User: I have a nanobody designed against an Aeromonas RelE/ParE family toxin, from a type II toxin-antitoxin system. How does it sit on its target?

Target: MSNLKIETANNQVVKCLRDLPEWVGQQFMVELESIASGHQPSMEIEHLTSVGKGVIELKINGRPAYRCVYTTKIEGKIVILHAFKKTKNGPDVHNCDVAKQRLKNL

Starting nanobody: EVQLVESGGGLVQTGGSLRLSCTASGSLSSFPIMGWYRQVPGTQYELVAGITSSGSTYYEDSVKGRFTISRDNAKNTLYLQMNSLKPEDTGMYYCAGYSRSPRSKSWGQGTQVTVSS

Modelled complex:
């Protein structure tokens, strides 16, 4: 089975991931590696159709909660668009806009 | 497939302590990351505490200073020491591990913790 390549959209995404607590960042990366190997997501997900087709949000719930947004738009790749600490319940317009802008620049 | 079994839950008064155990049917070294989650029925699962294979720990804000996560690889057991328990800690507690082999995640069946006021 193909192993997708995991990339970040830009250096800001690298910083976003680095700014997460270590456990959280590792959990997202291990999940993405599993998905890249052909497994279904084991985390709760949401399809972010407002950001774009094929954009998926991985969820770690808690207080605080964390999110990681990626796309499969580019064949053979998983591209991480954003990662962040959730600061409010419900739709997060700012973080969705950030992910959307990075998606456009791919 | 590695099975995880939680134990150590029960009924305790506010201010009390419990130690949860999570015993694996295989080696904990297959889990680069493990954690404890909790759920009050009708709510989402919440990450409570996590630990990496390197020993780095994470605690949600509401449990910092009260809960301690640890792992004993020789006993294939993950622990959660819960001190100064509060009614809001009541819930079903689950042990979870993320495996690098073909299974991406293992969950136990849960152990109930009930903290009375």
């Amino acid at each position: 089975m193909s192993n997708l390549k995991i990339e970040t959209a830009n250096n800001q995404v690298v910083k976003c991931l680095r700014d997460l607590p270590e456990w959280v960042g590792q959990q997202f990366m291990v999940e993405l590696e599993s998905i890249a190997s052909g497994h279904q997501p084991s985390m709760e997900i949401e399809h972010l159709t407002s950001v774009g087709k094929g954009v998926i949000e991985l969820k770690i719930n808690g207080r605080p909660a964390y999110r990681c947004v990626y796309t499969t738009k580019i064949e053979g790749k998983i591209v991480i668009l954003h990662a962040f600490k959730k600061t409010k319940n419900g739709p997060d317009v700012h973080n969705c806009d950030v992910a959307k802008q990075r998606l456009k620049n791919l | 497939e590695v099975q995880l079994v939680e134990s150590g839950g029960g009924l305790v008064q506010t201010g009390g302590s419990l130690r949860l155990s999570c015993t694996a049917s295989g080696s904990l070294s297959s889990f680069p990351i493990m954690g404890w989650y909790r759920q009050v029925p009708g709510t989402q699962y919440e990450l409570v505490a996590g630990i990496t294979s390197s020993g780095s720990t994470y605690y949600e804000d509401s449990v910092k200073g009260r809960f301690t996560i640890s792992r004993d690889n020789a006993k294939n057991t993950l622990y959660l020491q819960m001190n100064s328990l509060k009614p809001e800690d009541t819930g079903m507690y689950y042990c979870a591990g993320y495996s690098r082999s073909p299974r991406s995640k293992s969950w136990g069946q849960g152990t109930q913790v009930t903290v009375s006021s």

Reply: All structures and outcomes here come from a structural model, so they are plausible predictions that remain unverified. Numbering runs sequentially along each chain, without an antibody scheme.

The nanobody covers a helix and neighbouring loops. Its Ile33, Leu47, Thr52 and Tyr58 gather around the target's Trp23, and its Tyr98 rests on the target's Val30. Nanobody Ser56 hydrogen-bonds to target Glu22, while framework residues Glu46 and Glu60 form salt bridges with target Arg63.

User: Take that as the template, and replace it whenever a variant does better. How does Lys105→Gln in the nanobody affect the favourability of binding?

Reply: It is predicted to go up. In CDR3, the lysine lies against the target's Ser42, whereas glutamine only grazes Ser42 and Gln27. Those light contacts don't explain the gain, though a neutral amide may suit this polar spot better than a charge. Gln105 joins the template.

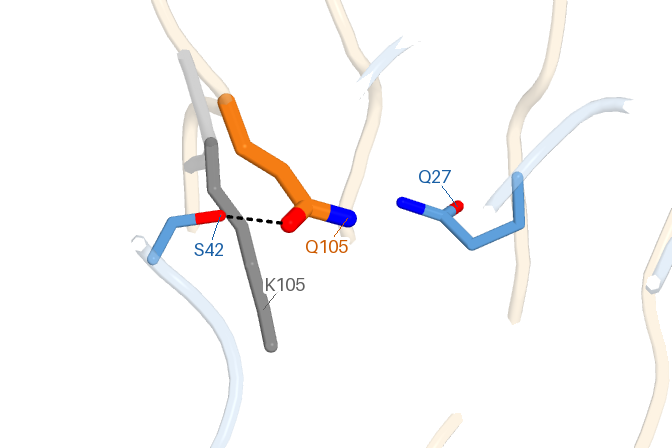
Lys105→Gln near Gln27 and Ser42, with the old side chain gray, the new one orange and target residues blue. Dashes in these pictures mark polar contacts in a single prediction; only those that persist from model to model count as bonds in the text.

User: What's Ile33→Leu likely to do to binding?

Reply: Likely enhance it. Both side chains at this CDR1 position nestle against the target's Trp23, Gln26, Gln27 and Val30. Leucine branches farther from the backbone and may fit that helix face better, even though nanobody Glu60 loses some packing against target Arg63. Leu33 is kept.

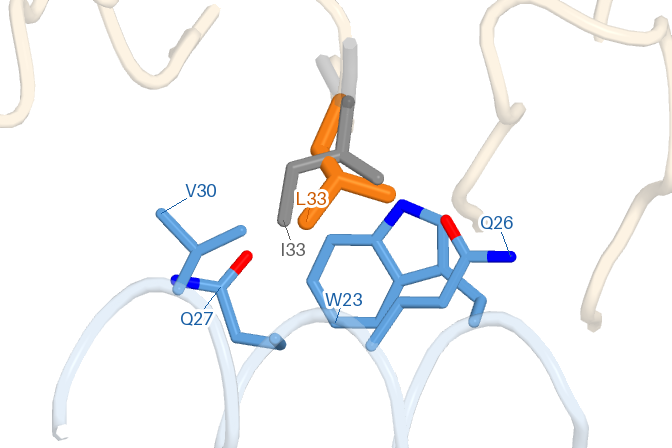
Ile33→Leu beside the target's Trp23, Gln26, Gln27 and Val30.

User: Would Leu33→Val + Ile51→Pro + Thr52→Ser outcompete the template for the target?

Reply: No, it would plausibly lose by a wide margin, and the model cannot place it reliably. In the template, Leu33 and CDR2's Thr52 both lean on the target's Trp23, with Ile51 just brushing it. Valine and serine offer less surface, and proline could distort the strand, but their effects can't be separated.

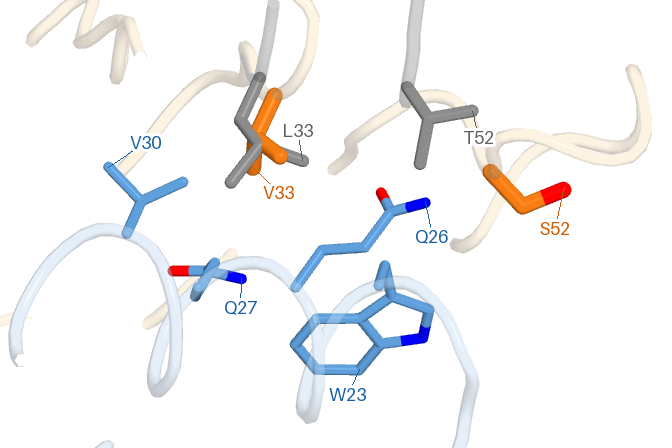
Leu33→Val and Thr52→Ser with the target's Trp23, Gln26, Gln27 and Val30.

User: Which direction does binding move with Leu33→Lys + Gln105→Arg?

Reply: Sharply downward in the prediction, with no dependable docking. Lysine puts a charge where leucine covers the target's Trp23 and Val30, which is probably costly. Arginine also restores a positive charge near target Ser42, so either substitution could contribute.

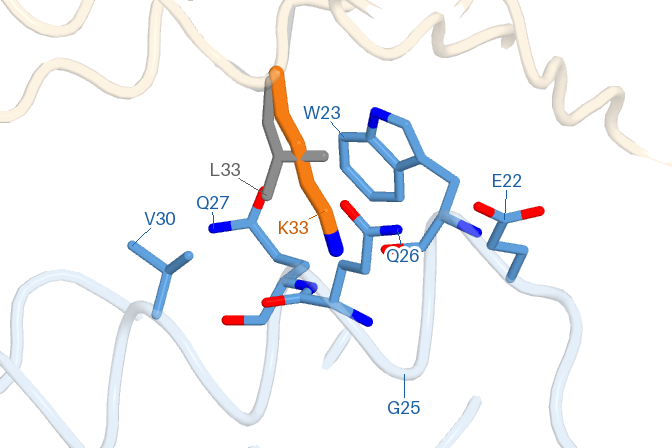
Leu33→Lys overlaid on the template's pose, near the target's Trp23, Gln26, Gln27 and Val30.

User: Is binding lost with Ser56→Tyr?

Reply: Yes, predicted binding declines steeply. The CDR2 serine hydrogen-bonds to the target's Glu22. With tyrosine, the nanobody docks differently, setting the ring against target Val30, Glu33, Ser34, Ser37 and His39, with a hydrogen bond to Glu33. The ring may be too bulky for the original site, and its new contacts don't compensate.

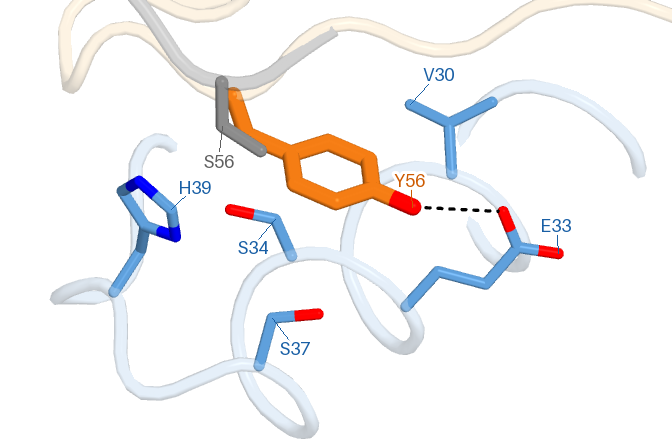
Ser56→Tyr with the earlier nanobody overlaid on the variant's pose, beside the target's Val30, Glu33, Ser34, Ser37 and His39.

User: How favourable is binding after Ser54→Asn + Ser56→Arg?

Reply: Much less favourable, the model suggests. Position 54 skims the target's Glu22 before and after. Arg56 replaces serine's hydrogen bond with a salt bridge to Glu22, and nanobody Gln105 gains a hydrogen bond to target Ser42. These attractive contacts don't account for the drop. Size at 56 may matter again, though Asn54 could share the blame.

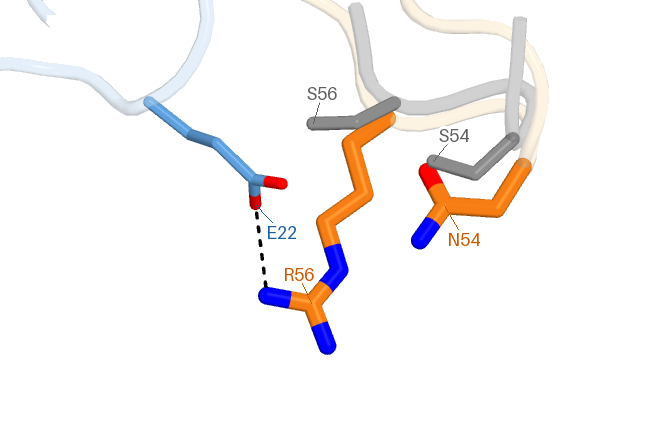
Ser56→Arg and Ser54→Asn next to the target's Glu22.

User: What should I expect from Ser54→Arg + Ser99→Asp + Pro102→Leu?

Reply: Binding is likely enhanced. Arg54 gives up serine's faint touch on the target's Glu22, and position 99 in CDR3 has no lasting target contact either way. Leu102 makes a backbone hydrogen bond to target His39, which proline lacks in the current template. Removing proline may let the loop settle, but no single substitution can be credited. All three are carried forward.

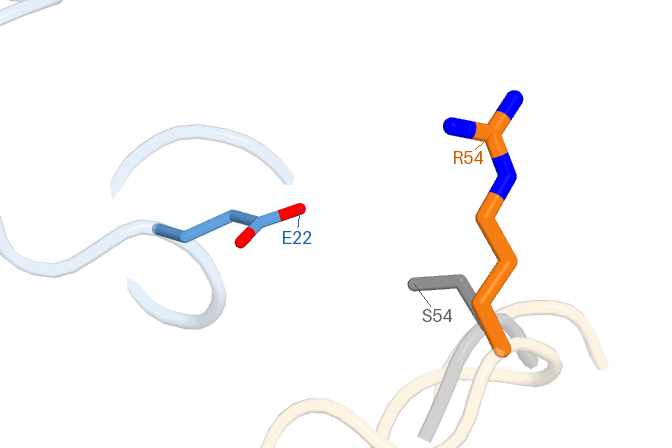
Ser54→Arg near the target's Glu22.

User: Would Ser104→Gly beat the template?

Reply: No, it would plausibly fall far behind. This CDR3 serine lightly touches the target's Ser34. With glycine the pose shifts, the touch moves to target Glu33, and nanobody Gln105 loses a hydrogen bond that it now makes to target Gln27. Glycine's flexibility may loosen the loop, which would explain why so light a contact position matters.

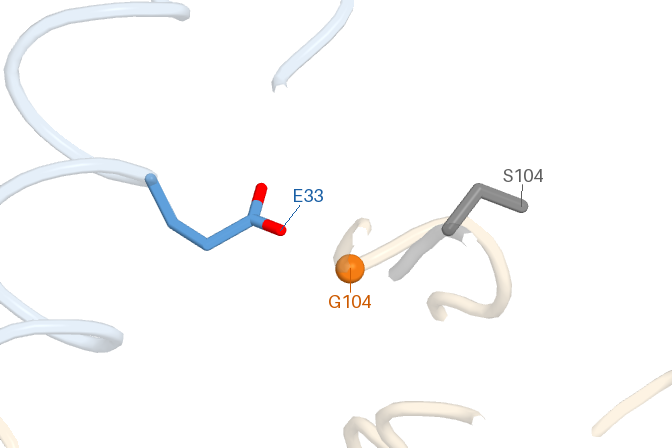
Ser104→Gly near the target's Glu33, with the earlier nanobody overlaid on the variant's pose.

User: Which way does Tyr58→Ile move binding?

Reply: Steeply downward by prediction, leaving the placement uncertain. Tyr58 in CDR2 fits against the target's Pro21, Trp23, Val24 and Tyr66, and hydrogen-bonds to Tyr66. Isoleucine is hydrophobic too, but probably cannot stand in for a flat ring tipped with a hydroxyl.

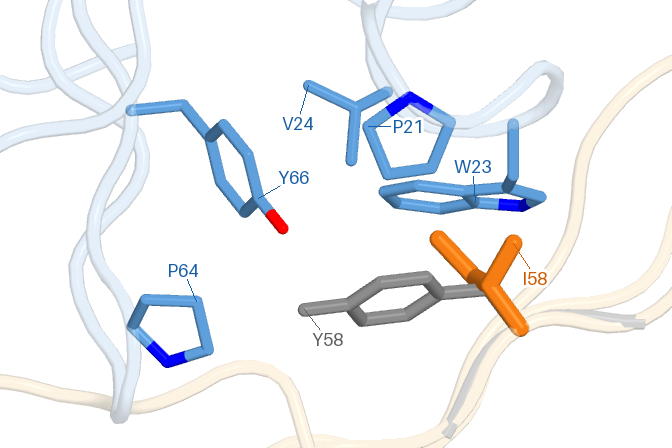
Tyr58→Ile overlaid on the template's pose, among the target's Pro21, Trp23, Val24 and Tyr66.

User: Does Ser56→Asn + Tyr98→Gly + Leu102→Phe cost any binding?

Reply: Yes, predicted binding falls heavily, and no trustworthy pose emerges. In the template, these positions supply the hydrogen bond to target Glu22, the ring on target Val30 and the backbone bond to target His39. Removing the ring is a natural suspect, but this variant doesn't isolate it.

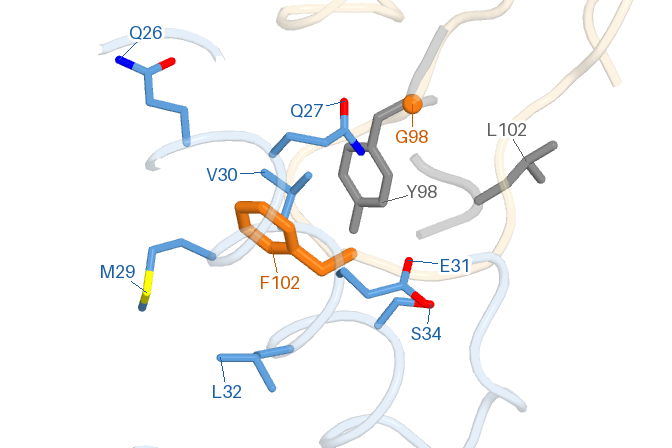
Leu102→Phe and Tyr98→Gly overlaid on the template's pose, near the target's Gln27, Val30 and Ser34.

User: How does Tyr98→Ser alone affect the favourability of binding?

Reply: It is computed to go down greatly, again without a convincing pose. Serine keeps a hydroxyl but is too short to cover the target's Val30 as tyrosine does. That suggests CDR3 needs the ring's bulk here.

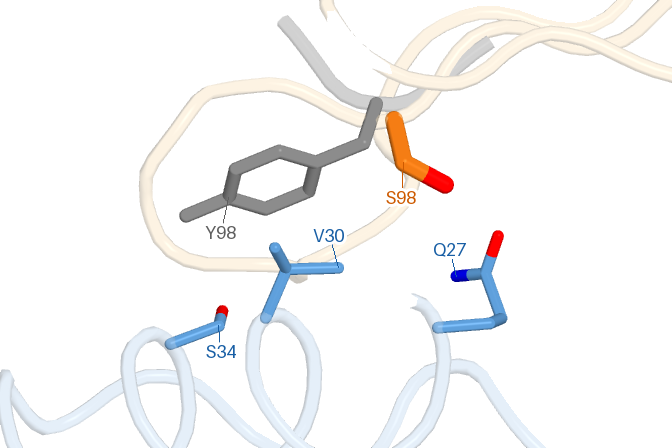
Tyr98→Ser overlaid on the template's pose, beside the target's Gln27, Val30 and Ser34.

User: What's the likely effect of Leu28→Ile + Leu102→Glu?

Reply: Stronger binding is predicted. Position 28 in CDR1 has no persistent target contact with either residue, and Glu102 keeps leucine's backbone hydrogen bond to the target's His39. The contacts leave the gain unexplained. Glutamate may be more comfortable facing solvent, but Ile28 could matter too. Both enter the template.

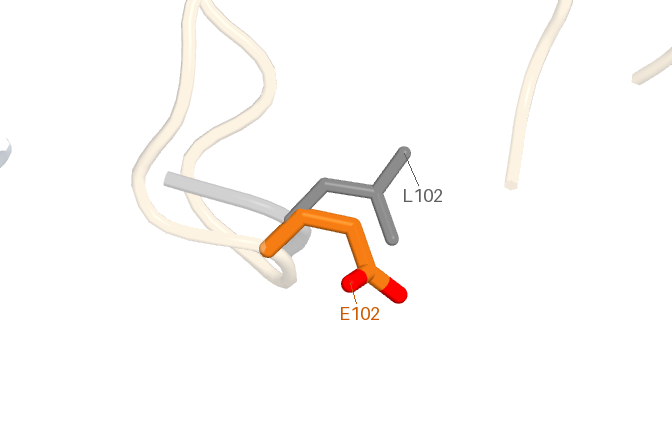
Leu102→Glu, with no target residue close enough to be drawn.

User: Could Gly50→Ser outcompete the template?

Reply: No, it would plausibly lose badly, and its docking is unresolved. Gly50 in CDR2 just meets the target's Trp23. Having no side chain probably leaves room for that large ring, so even serine may crowd it.

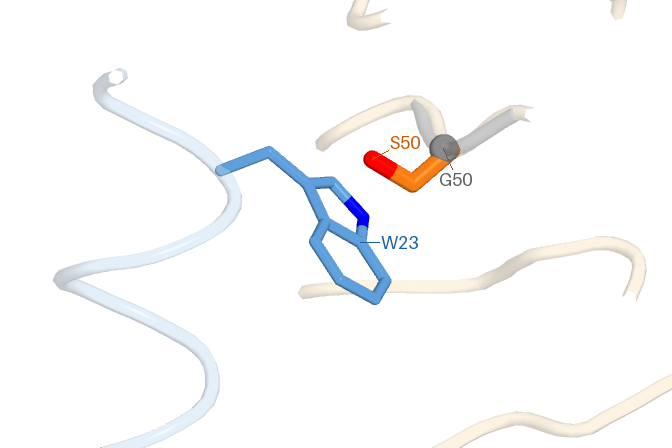
Gly50→Ser overlaid on the template's pose, next to the target's Trp23.

User: Where does binding go with Gln105→Tyr?

Reply: A long way down, in the model. Glutamine hydrogen-bonds to the target's Gln27 and rests on Ser42. Tyrosine keeps both interactions and adds packing against target Gln27 and Val30, while nanobody Asp61 gains contact with target Arg63. The contacts offer no reason for the decline, although the bulkier ring might strain the fit.

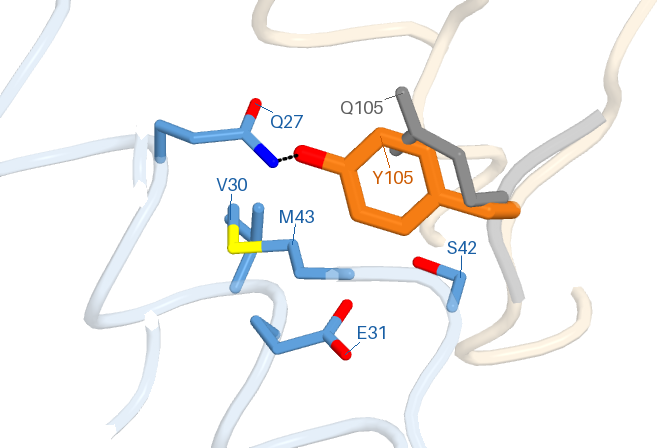
Gln105→Tyr among the target's Gln27, Val30 and Ser42.

User: Is binding lost with Tyr58→Trp?

Reply: Yes, a large decline is predicted. Tryptophan still lies against the target's Pro21, Val24 and Tyr66, but loses the packing on Trp23 and the hydrogen bond to Tyr66. Nanobody Glu60 also loses its bond to the backbone of target Arg63. Together with the isoleucine result, this suggests the site favours tyrosine's particular shape and hydroxyl.

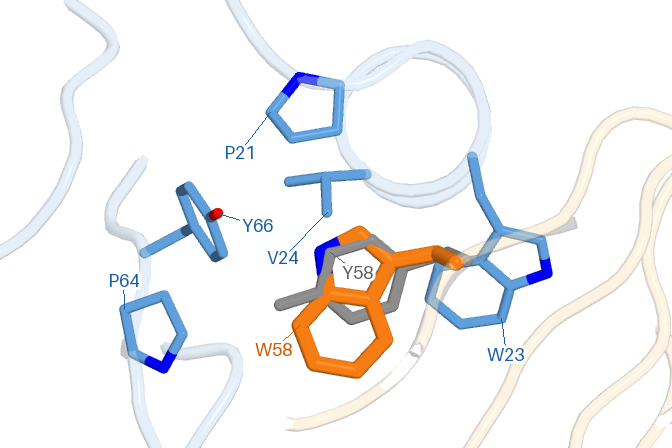
Tyr58→Trp among the target's Pro21, Trp23, Val24 and Tyr66.

User: What happens to the favourability of binding with Ser56→Leu + Tyr98→Ser?

Reply: It is expected to drop sharply, and the model settles on no reliable arrangement. Leucine's side chain cannot hydrogen-bond to the target's Glu22, and Ser98 gives up the ring on target Val30. Since Tyr98→Ser is so damaging by itself, this says little about Leu56.

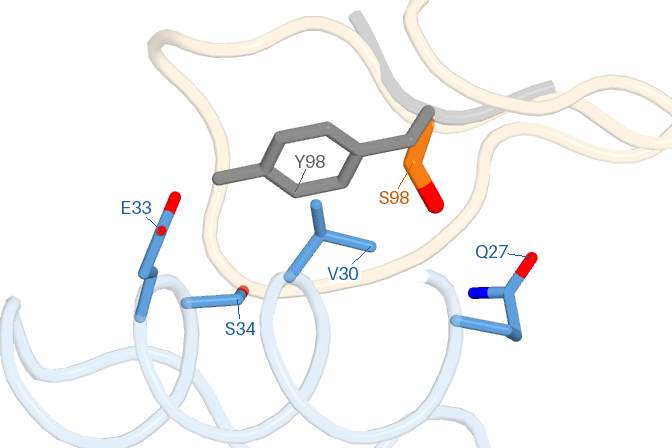
Tyr98→Ser overlaid on the template's pose, near the target's Gln27, Val30, Glu33 and Ser34.

User: What's Arg103→Asn likely to do to binding?

Reply: Likely diminish it. Arg103 in CDR3 makes a backbone hydrogen bond to the target's Ser34. Asparagine keeps it and adds bonds to target Ser37 and the backbone of target Glu33, but nanobody Glu102 loses its bond to target His39. The new bonds may come at the expense of the loop's fit. The template keeps Arg103.

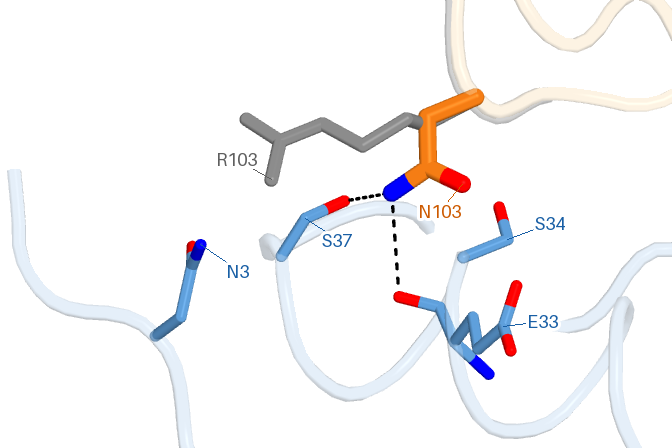
Arg103→Asn beside the target's Glu33, Ser34 and Ser37.

User: Which design is best overall?

Reply: The one carrying Leu28→Ile + Ile33→Leu + Ser54→Arg + Ser99→Asp + Pro102→Glu + Lys105→Gln. It is predicted to bind far better than the starting nanobody, with a confidently modelled interface.

Its sequence: EVQLVESGGGLVQTGGSLRLSCTASGSISSFPLMGWYRQVPGTQYELVAGITSRGSTYYEDSVKGRFTISRDNAKNTLYLQMNSLKPEDTGMYYCAGYDRSERSQSWGQGTQVTVSS

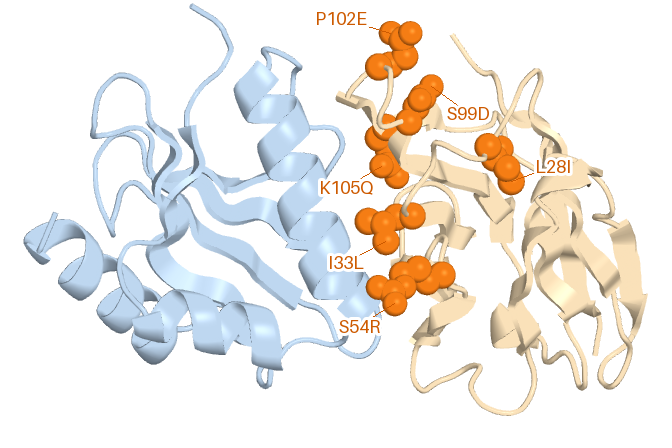
The whole final complex, with the target pale blue, the nanobody pale orange and side chains that differ from the start as orange spheres.

User: So what does this target want from a binder?

Reply: The predictions favour a close hydrophobic fit around the target's Trp23 and Val30. On the nanobody, that means leucine at 33, tyrosine at 58 reaching target Tyr66, tyrosine at 98 covering Val30, and glycine at 50 leaving room for Trp23.

Around that core they favour modest polar side chains, with Ser56 bonding to target Glu22 and Gln105 to target Gln27. CDR3 does best with Glu102, Arg103 and Ser104, the first two holding target His39 and Ser34 through backbone bonds. Nanobody Arg100 pairs with target Glu33, the framework's Leu47 meets target Trp23, and its Glu46 and Glu60 pair with target Arg63, though no variant tests those positions.

The predictions argue against shrinking Tyr98, swapping Tyr58 for isoleucine or tryptophan, adding a side chain at 50, putting glycine at 104, or placing a bulky ring at 56 or 105. Extra contacts alone are a poor guide, since several variants gain them and are still predicted to bind less well.